Engineer: The target is an acylphosphatase from a Thermoplasmata archaeon, and the binder is a nanobody.

Target sequence: MTASGRVDEVGVRLVFTGRVQGVYFRMNTKEEALRLGLRGWVRNLPDGRVEAWVEGDRRAVGQLLEYCQGDIPNAQVDMVDMEEGTISGDYPSFEIRM

Starting design: QVQLQESGGGLVQAGGSLRLSCAASGRTSSINAMGWFRQAPGKEREFVAAIQLLLDYTNYADSVKGRFTISRDNAKNTVYLQMNSLKPEDTAVYYCAAIRGLTRNYKASYWGQGTQVTVSS

Backbone model:
Amino acid sequence: MTASGRVDEVGVRLVFTGRVQGVYFRMNTKEEALRLGLRGWVRNLPDGRVEAWVEGDRRAVGQLLEYCQGDIPNAQVDMVDMEEGTISGDYPSFEIRM
Amino acid sequence: QVQLQESGGGLVQAGGSLRLSCAASGRTSSINAMGWFRQAPGKEREFVAAIQLLLDYTNYADSVKGRFTISRDNAKNTVYLQMNSLKPEDTAVYYCAAIRGLTRNYKASYWGQGTQVTVSS
């Protein structure tokens, strides 16, 4: 239940596979997430993938996903794994995480 | 481990409408999107429409935009394809597809058996 009446919000864990490290992927993801009003984080994984937690408006999350798959210069996303999670309220903004 | 069951195909006159349904069962928790592909005789299977089950984001082939609408029920286990303003070139076997991961090209991981749609002139 959303006490605030925000029934269109979703939280998702994303894992991006491809040429996604060393190409400013996290920085571009953060900048676009902030533009879209999304909350969460993005980080590099040791295996070369990028992981993110994204929460906010359902349509905005979809726009971020489209952006990351095709609009980040020099990046190439081969696969995105997505799993719904529980919005926690722990993320006041969107940040790059170590 | 995912089963897809289509229904709603049939014969319809040009200009008419049909609504296809696809129910998913089994281990559906790993499915991120569902959609429809079609295959006319002698042609390769082509993408028609998809909906991302969590985000409700939809995508359509250019040839069906404005005429077809994909939707889903609240349980996220059934998707529908409302087909309006049907043309003879829409005649095909329509296949429900489930997509485990996401790519811009919507590669299906599971397929239904298909349902025939025939549009007469």
């Amino acid at each position: 239940m959303t006490a605030s009446g925000r029934v269109d919000e979703v939280g998702v864990r994303l894992v991006f596979t491809g040429r996604v490290q060393g190409v400013y992927f996290r920085m571009n993801t953060k900048e676009e997430a902030l533009r879209l009003g999304l909350r969460g984080w993005v980080r590099n994984l040791p295996d070369g993938r990028v992981e993110a937690w994204v929460e906010g408006d359902r349509r905005a999350v979809g726009q971020l996903l489209e952006y990351c798959q095709g609009d980040i210069p020099n990046a190439q996303v081969d696969m995105v794994d997505m799993e719904e999670g529980t919005i926690s309220g722990d993320y006041p903004s969107f940040e790059i995480r170590m | 481990q995912v089963q897809l069951q289509e229904s709603g195909g049939g014969l319809v006159q040009a200009g008419g409408s049909l609504r296809l349904s696809c129910a998913a069962s089994g281990r559906t928790s790993s499915i991120n999107a569902m959609g429809w592909f079609r295959q006319a005789p002698g042609k390769e299977r082509e993408f028609v429409a998809a909906i991302q089950l969590l985000l409700d984001y939809t995508n359509y082939a250019d040839s069906v935009k404005g005429r077809f609408t994909i939707s889903r029920d609240n349980a996220k286990n059934t998707v529908y394809l409302q087909m309006n303003s049907l043309k003879p070139e829409d005649t095909a076997v329509y296949y429900c597809a489930a997509i485990r991961g996401l790519t811009r090209n919507y590669k299906a991981s599971y397929w239904g058996q298909g349902t025939q749609v025939t549009v007469s002139s």

How does it sit?

Analyst: Nothing here is measured; both structures and outcomes are computed predictions. Numbering is sequential along each chain, with no antibody scheme.

The nanobody spans a helix and a strand. Its CDR2 residues L54 and L55 cover target R58, V61, M82 and E84, while its Y57 meets target E66. CDR1 residue N32 and CDR3 residue L102 hydrogen-bond to the target strand's backbone.

Engineer: The first trial is L54K/L55S. Binder L54 touches target M82 and E84, and its backbone hydrogen-bonds to target R58. Binder L55 rests against target R58, V61 and M82.

Analyst: The pair comes out behind in the prediction, with no reliable placement. Charged and small polar side chains probably cover the hydrophobic patch poorly, though their effects can't be separated.

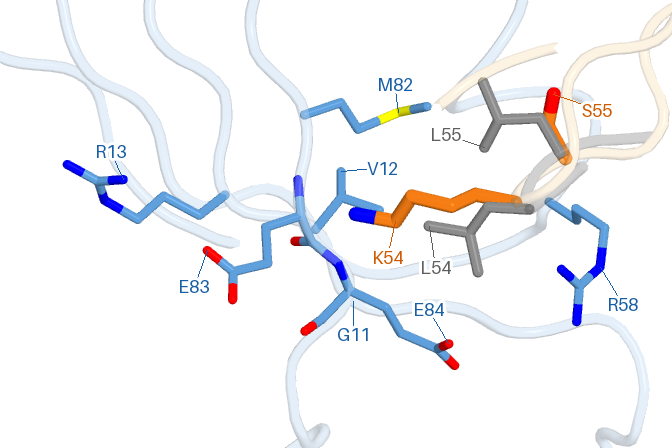
L54K/L55S laid onto the parent's pose near target R58, M82 and E84, with old side chains gray, new ones orange and target residues blue. Each close-up shows one of several predicted models, with close polar atoms joined by dashes; only those that persist from model to model count as bonds in the text.

Engineer: What about L55F/D56E? Binder L55 sits on that patch, while its neighbor D56 has no lasting contact.

Analyst: The prediction is essentially unchanged. Binder F55 also reaches target G62 and L65, suggesting room for a larger hydrophobe, and E56 stays free. Elsewhere gains come with losses, including binder L102's backbone bond to target V80.

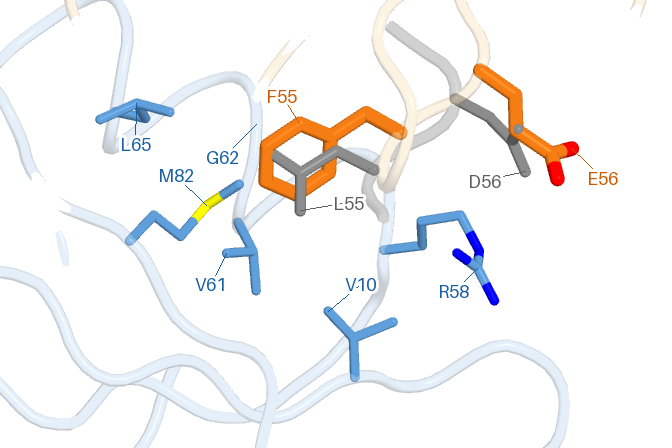
L55F/D56E with target R58, V61, G62, L65 and M82.

Engineer: And T103S? This CDR3 threonine lies against target M79.

Analyst: The model finds it about as likely to bind. Serine gives up that contact and hydrogen-bonds to the backbone of target D78, perhaps an even trade.

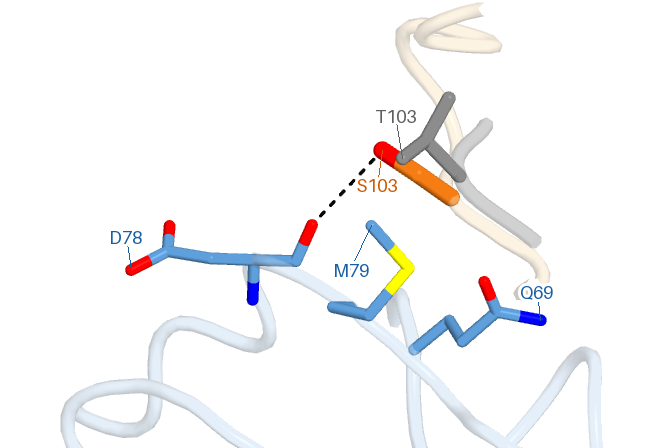
T103S beside target Q69, D78 and M79.

Engineer: Next is N32D/R104P. Binder N32 hydrogen-bonds to the backbone of target M82, and binder R104 touches target Q69.

Analyst: It comes out level in the prediction. The aspartate makes no stable contact, and the proline only grazes target V77 and D78. Neither original side chain seems essential in this design.

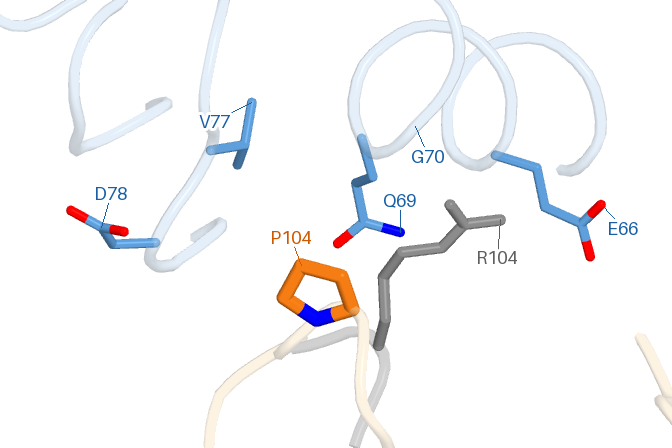
R104P near target Q69, V77 and D78.

Engineer: How about Y106F, at a CDR3 position with no consistent target contact?

Analyst: It is expected to make no real difference. Phenylalanine also stays clear, so the missing hydroxyl presumably had little role at the interface.

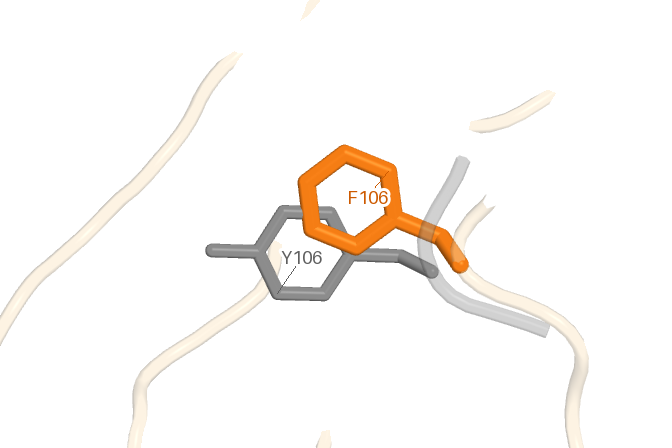
Y106F, with no target residue close enough to draw.

Engineer: Then G101R. This CDR3 glycine just brushes target M79 and V80.

Analyst: This mutation is expected to help, and it enters the parent sequence, the best design so far. Arginine lies along target M79 and forms a salt bridge with target D81. Its long, positively tipped chain plausibly suits these adjacent hydrophobic and acidic residues. Binder R104 also gains a salt bridge and a backbone bond to target D78, although binder N32 and L54 lose contact with target M82.

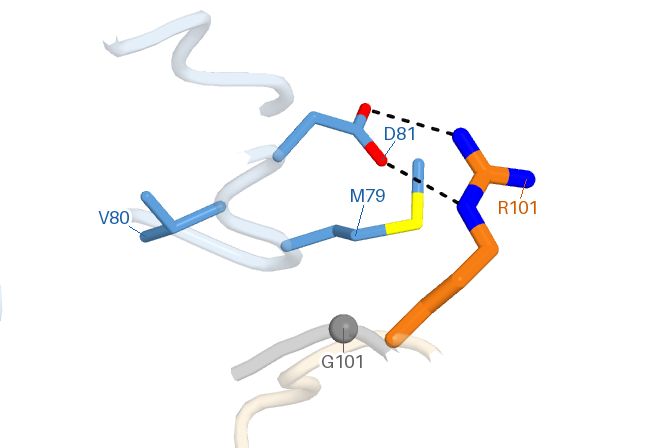
G101R with target M79, V80 and D81.

Engineer: What does L55N/R104N do? Binder L55 touches target V61 and M82. Binder R104 has those bonds to target D78 and leans on target Q76.

Analyst: The variant is far less likely to bind, by the model, and has no dependable pose. Putting an amide on the hydrophobic patch and removing a salt bridge could both contribute.

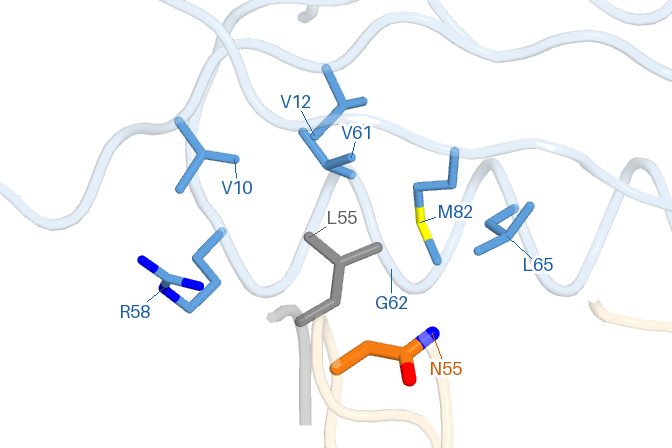
L55N among target V61, L65 and M82.

Engineer: Consider L102F/R104H. Binder L102 pairs backbone to backbone with target V80, and R104 again starts out bonded to target D78.

Analyst: That falls behind in the prediction. Binder F102 keeps the backbone bond and reaches target L65 and Q69, but H104 only skims target D78 and its surroundings. The lost bonds may outweigh the added packing, though neither mutation is isolated.

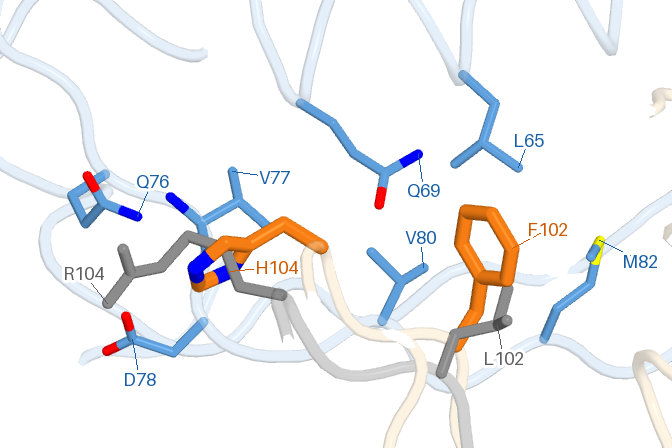
L102F/R104H with target L65, Q69, D78 and V80.

Engineer: Now Q52N/T103S. Binder Q52, in CDR2, touches target M82, and binder T103 touches target M79.

Analyst: This pair comes out ahead in the prediction, and both mutations join G101R in the parent sequence. The shorter side chains make only faint contact. Binder N32 and L54 return to target M82, while binder R104 loses its bonds to target D78. Trimming may let the loops settle around that methionine. T103S alone was neutral, but in a different parent, so the credit stays uncertain.

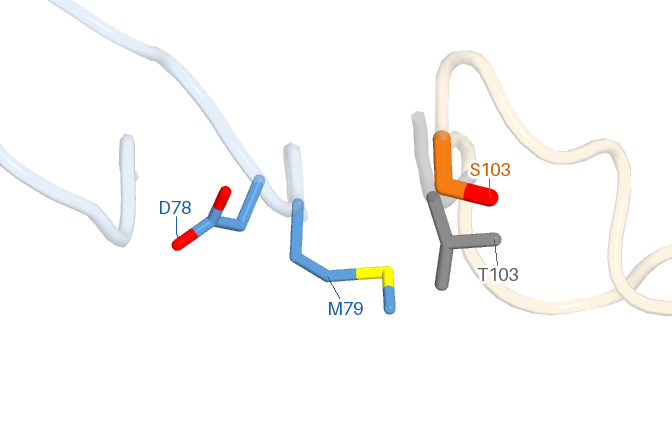
T103S next to target D78 and M79.

Engineer: What about N32Q? Binder N32 now rests on target M82 and hydrogen-bonds to its backbone.

Analyst: Here it is expected to hurt. The pose shifts, and the glutamine bonds to target Q69 instead. New contacts form, but binder L54 loses target R58 and E84, and binder Y57 leaves target E66. With this parent's other residues, the longer amide seems to favor a poorer arrangement.

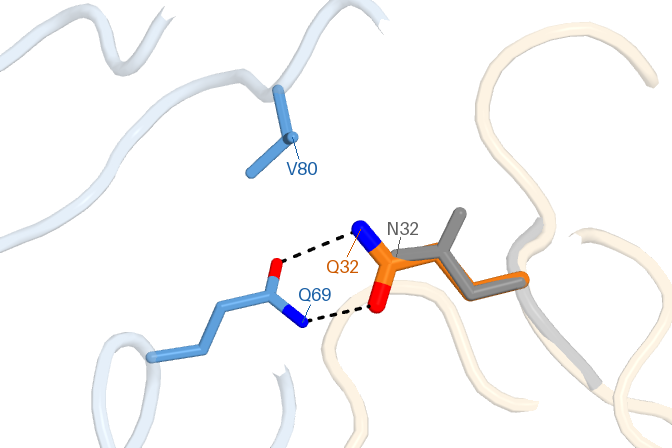
N32Q near target Q69 and V80, with the old binder laid onto the new pose.

Engineer: Take L55E/S103W. Binder L55 covers target V61 and M82, while binder S103 lightly meets target D78 and M79.

Analyst: It lands far behind in the prediction, without a trustworthy pose. Burying glutamate against hydrophobic residues is probably costly, and tryptophan may crowd the strand.

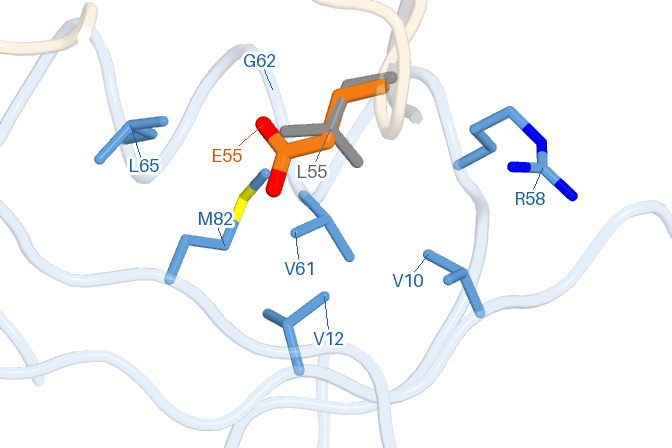
L55E laid onto the parent's pose near target V61, L65 and M82.

Engineer: And L54F/L102F? Binder L54 nestles among target V10, M82 and E84, with its backbone bonded to target R58. Binder L102 bonds to target V80 and touches target M82.

Analyst: The model rates this much less likely to bind and cannot place it reliably. Both mutations stay hydrophobic, so shape is a plausible cause. F102 still allowed a pose earlier, which casts some suspicion on F54 without proving it responsible.

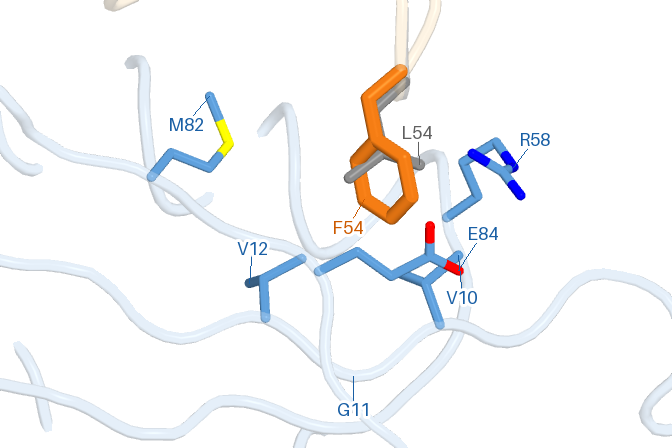
L54F among target V10, R58, M82 and E84.

Engineer: Next, L102V/S103R. Binder L102 has those contacts with target V80 and M82, and binder S103 grazes target D78 and M79.

Analyst: These are expected to hurt badly, and no clear pose emerges. Valine may fall short of the methionine, or arginine may be too bulky, even with an aspartate nearby.

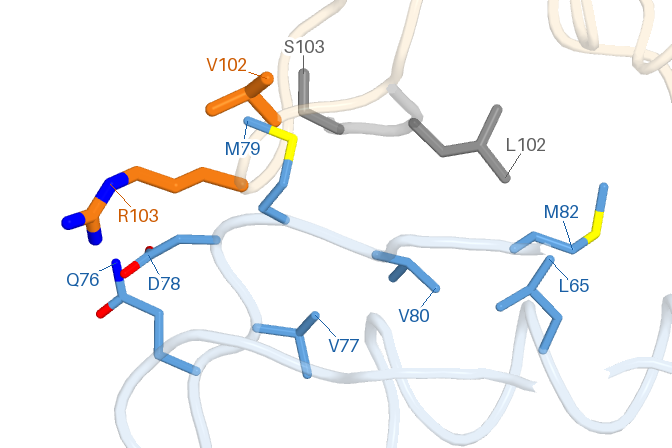
L102V/S103R laid onto the parent's pose by target D78, M79, V80 and M82.

Engineer: How does N32D/R101H fare? Binder N32 bonds to the backbone of target M82. Binder R101 lies across target M79 and D81, forming a salt bridge with the latter.

Analyst: It trails far behind in the prediction, and its placement is uncertain. Histidine is shorter and mostly uncharged, so it probably can't keep the bridge. Aspartate can't donate a side-chain hydrogen bond, although an earlier variant tolerated N32D.

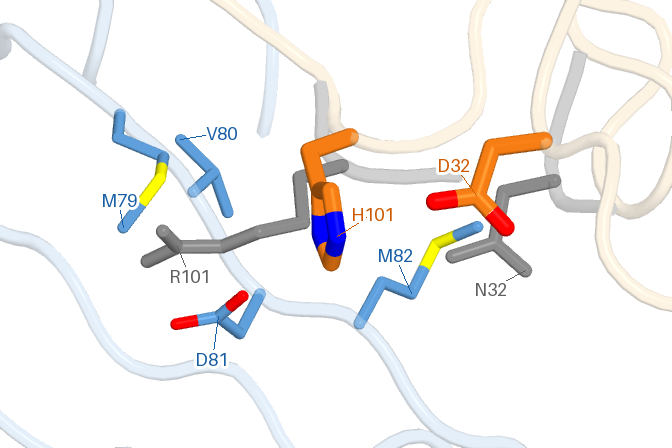
N32D/R101H with target M79, V80, D81 and M82.

Engineer: Then N32M/L54Y. Both original binder residues touch target M82, with L54 also against target V10 and E84.

Analyst: The variant is much less likely to bind, by the model, which settles on no pose. Methionine lacks the hydrogen-bonding amide, and tyrosine may overfill the leucine's space. Either could be responsible.

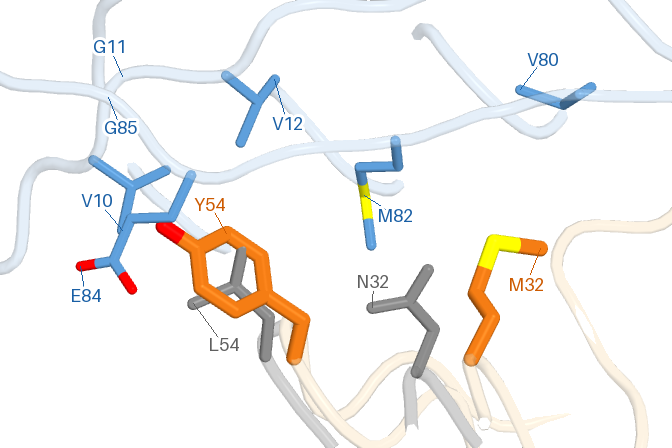
N32M/L54Y near target V10, M82 and E84.

Engineer: What about R101G/R104K? Binder R101 engages target M79 and D81, and binder R104 now touches target Q69.

Analyst: Together they are expected to hurt a great deal, leaving no convincing pose. Losing the salt bridge is the likelier cause, since position 104 once tolerated proline. Still, the starting design had a pose with G101, so context seems to matter.

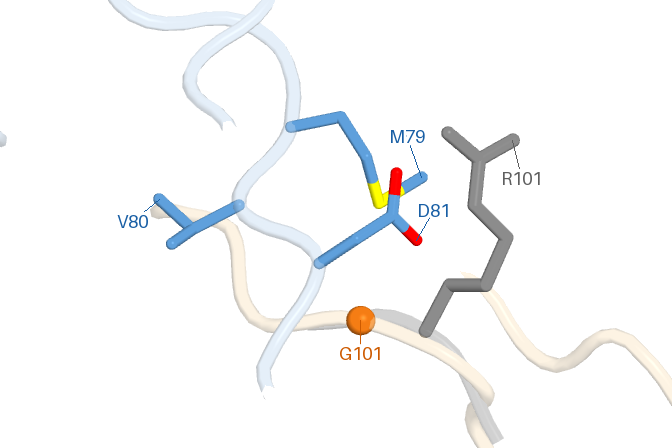
R101G beside target M79, V80 and D81.

Engineer: And L54D alone, replacing the leucine that lies against target V10, M82 and E84?

Analyst: It comes out far behind in the prediction, with no credible placement. This isolates position 54. Aspartate probably strips away hydrophobic cover while bringing a negative charge close to target E84.

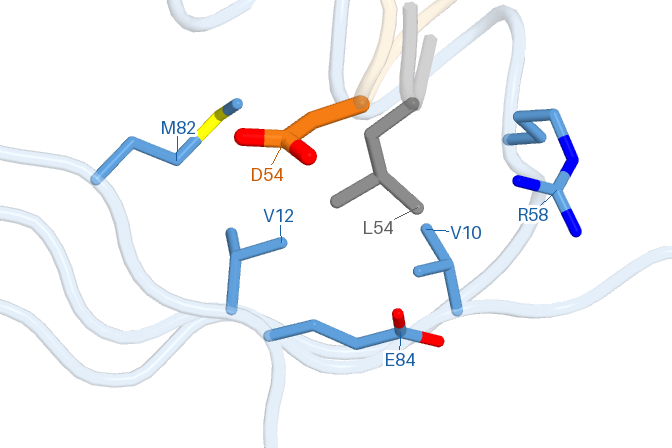
L54D laid onto the parent's pose near target V10, R58, M82 and E84.

Engineer: What about N32Q/N52I? Binder N32 touches target M82 and bonds to its backbone, while binder N52 only brushes that methionine.

Analyst: The pair comes out far ahead in the prediction and becomes the parent sequence. This time binder Q32 keeps both interactions with target M82. Binder I52 lightly touches target L65 and M82, and binder Y57 gains target Q63. N32Q alone fell behind on the same parent, so adding N52I reverses the outcome, though N52I has no trial by itself. Isoleucine may suit the hydrophobic surroundings and steady the pose, but such slight contacts don't explain the size of the gain.

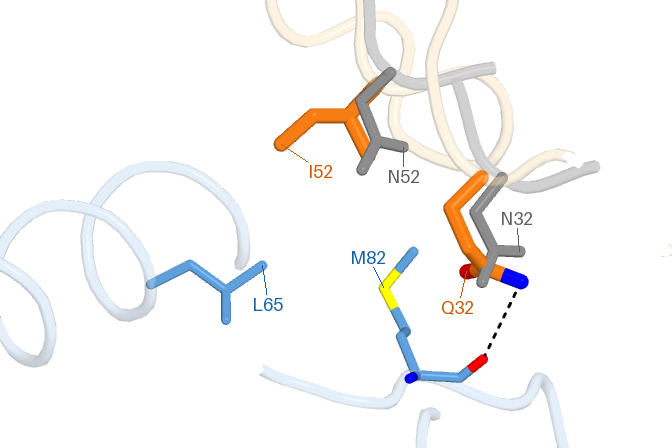
N32Q/N52I with target L65 and M82.

Engineer: Which design is best overall?

Analyst: That one, carrying N32Q/Q52I/G101R/T103S relative to the start. It is far more likely to bind than the starting design, by the model, and its predicted interface is confident.

Final design: QVQLQESGGGLVQAGGSLRLSCAASGRTSSIQAMGWFRQAPGKEREFVAAIILLLDYTNYADSVKGRFTISRDNAKNTVYLQMNSLKPEDTAVYYCAAIRRLSRNYKASYWGQGTQVTVSS

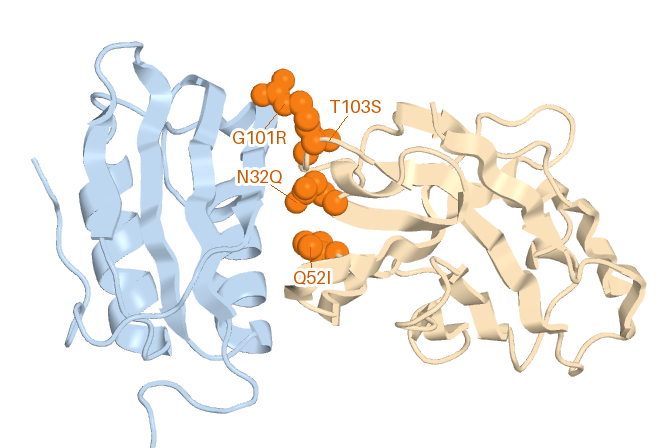
The whole final complex, with the target pale blue, the binder pale orange and side chains that differ from the start as orange spheres.

Engineer: So what does this target want from a binder?

Analyst: The predictions favor hydrophobic cover around target M82, V10 and V61, supplied by binder leucines 54, 55 and 102. Position 55 appears to accept phenylalanine too. Along the target strand, they favor binder R101 pairing with D81, the backbone of binder L102 bonding to V80, and an amide at binder position 32 bonding to the backbone of M82. Glutamine is favored there when accompanied by binder I52. On the helix, binder Y57 lies against target G62 and Q63 and hydrogen-bonds to E66.

They disfavor aspartate at binder position 54. Paired mutations also argue, less directly, against polar or charged residues at 55, lysine or aromatic rings at 54, replacing L102 or R101, and bulky side chains at 103.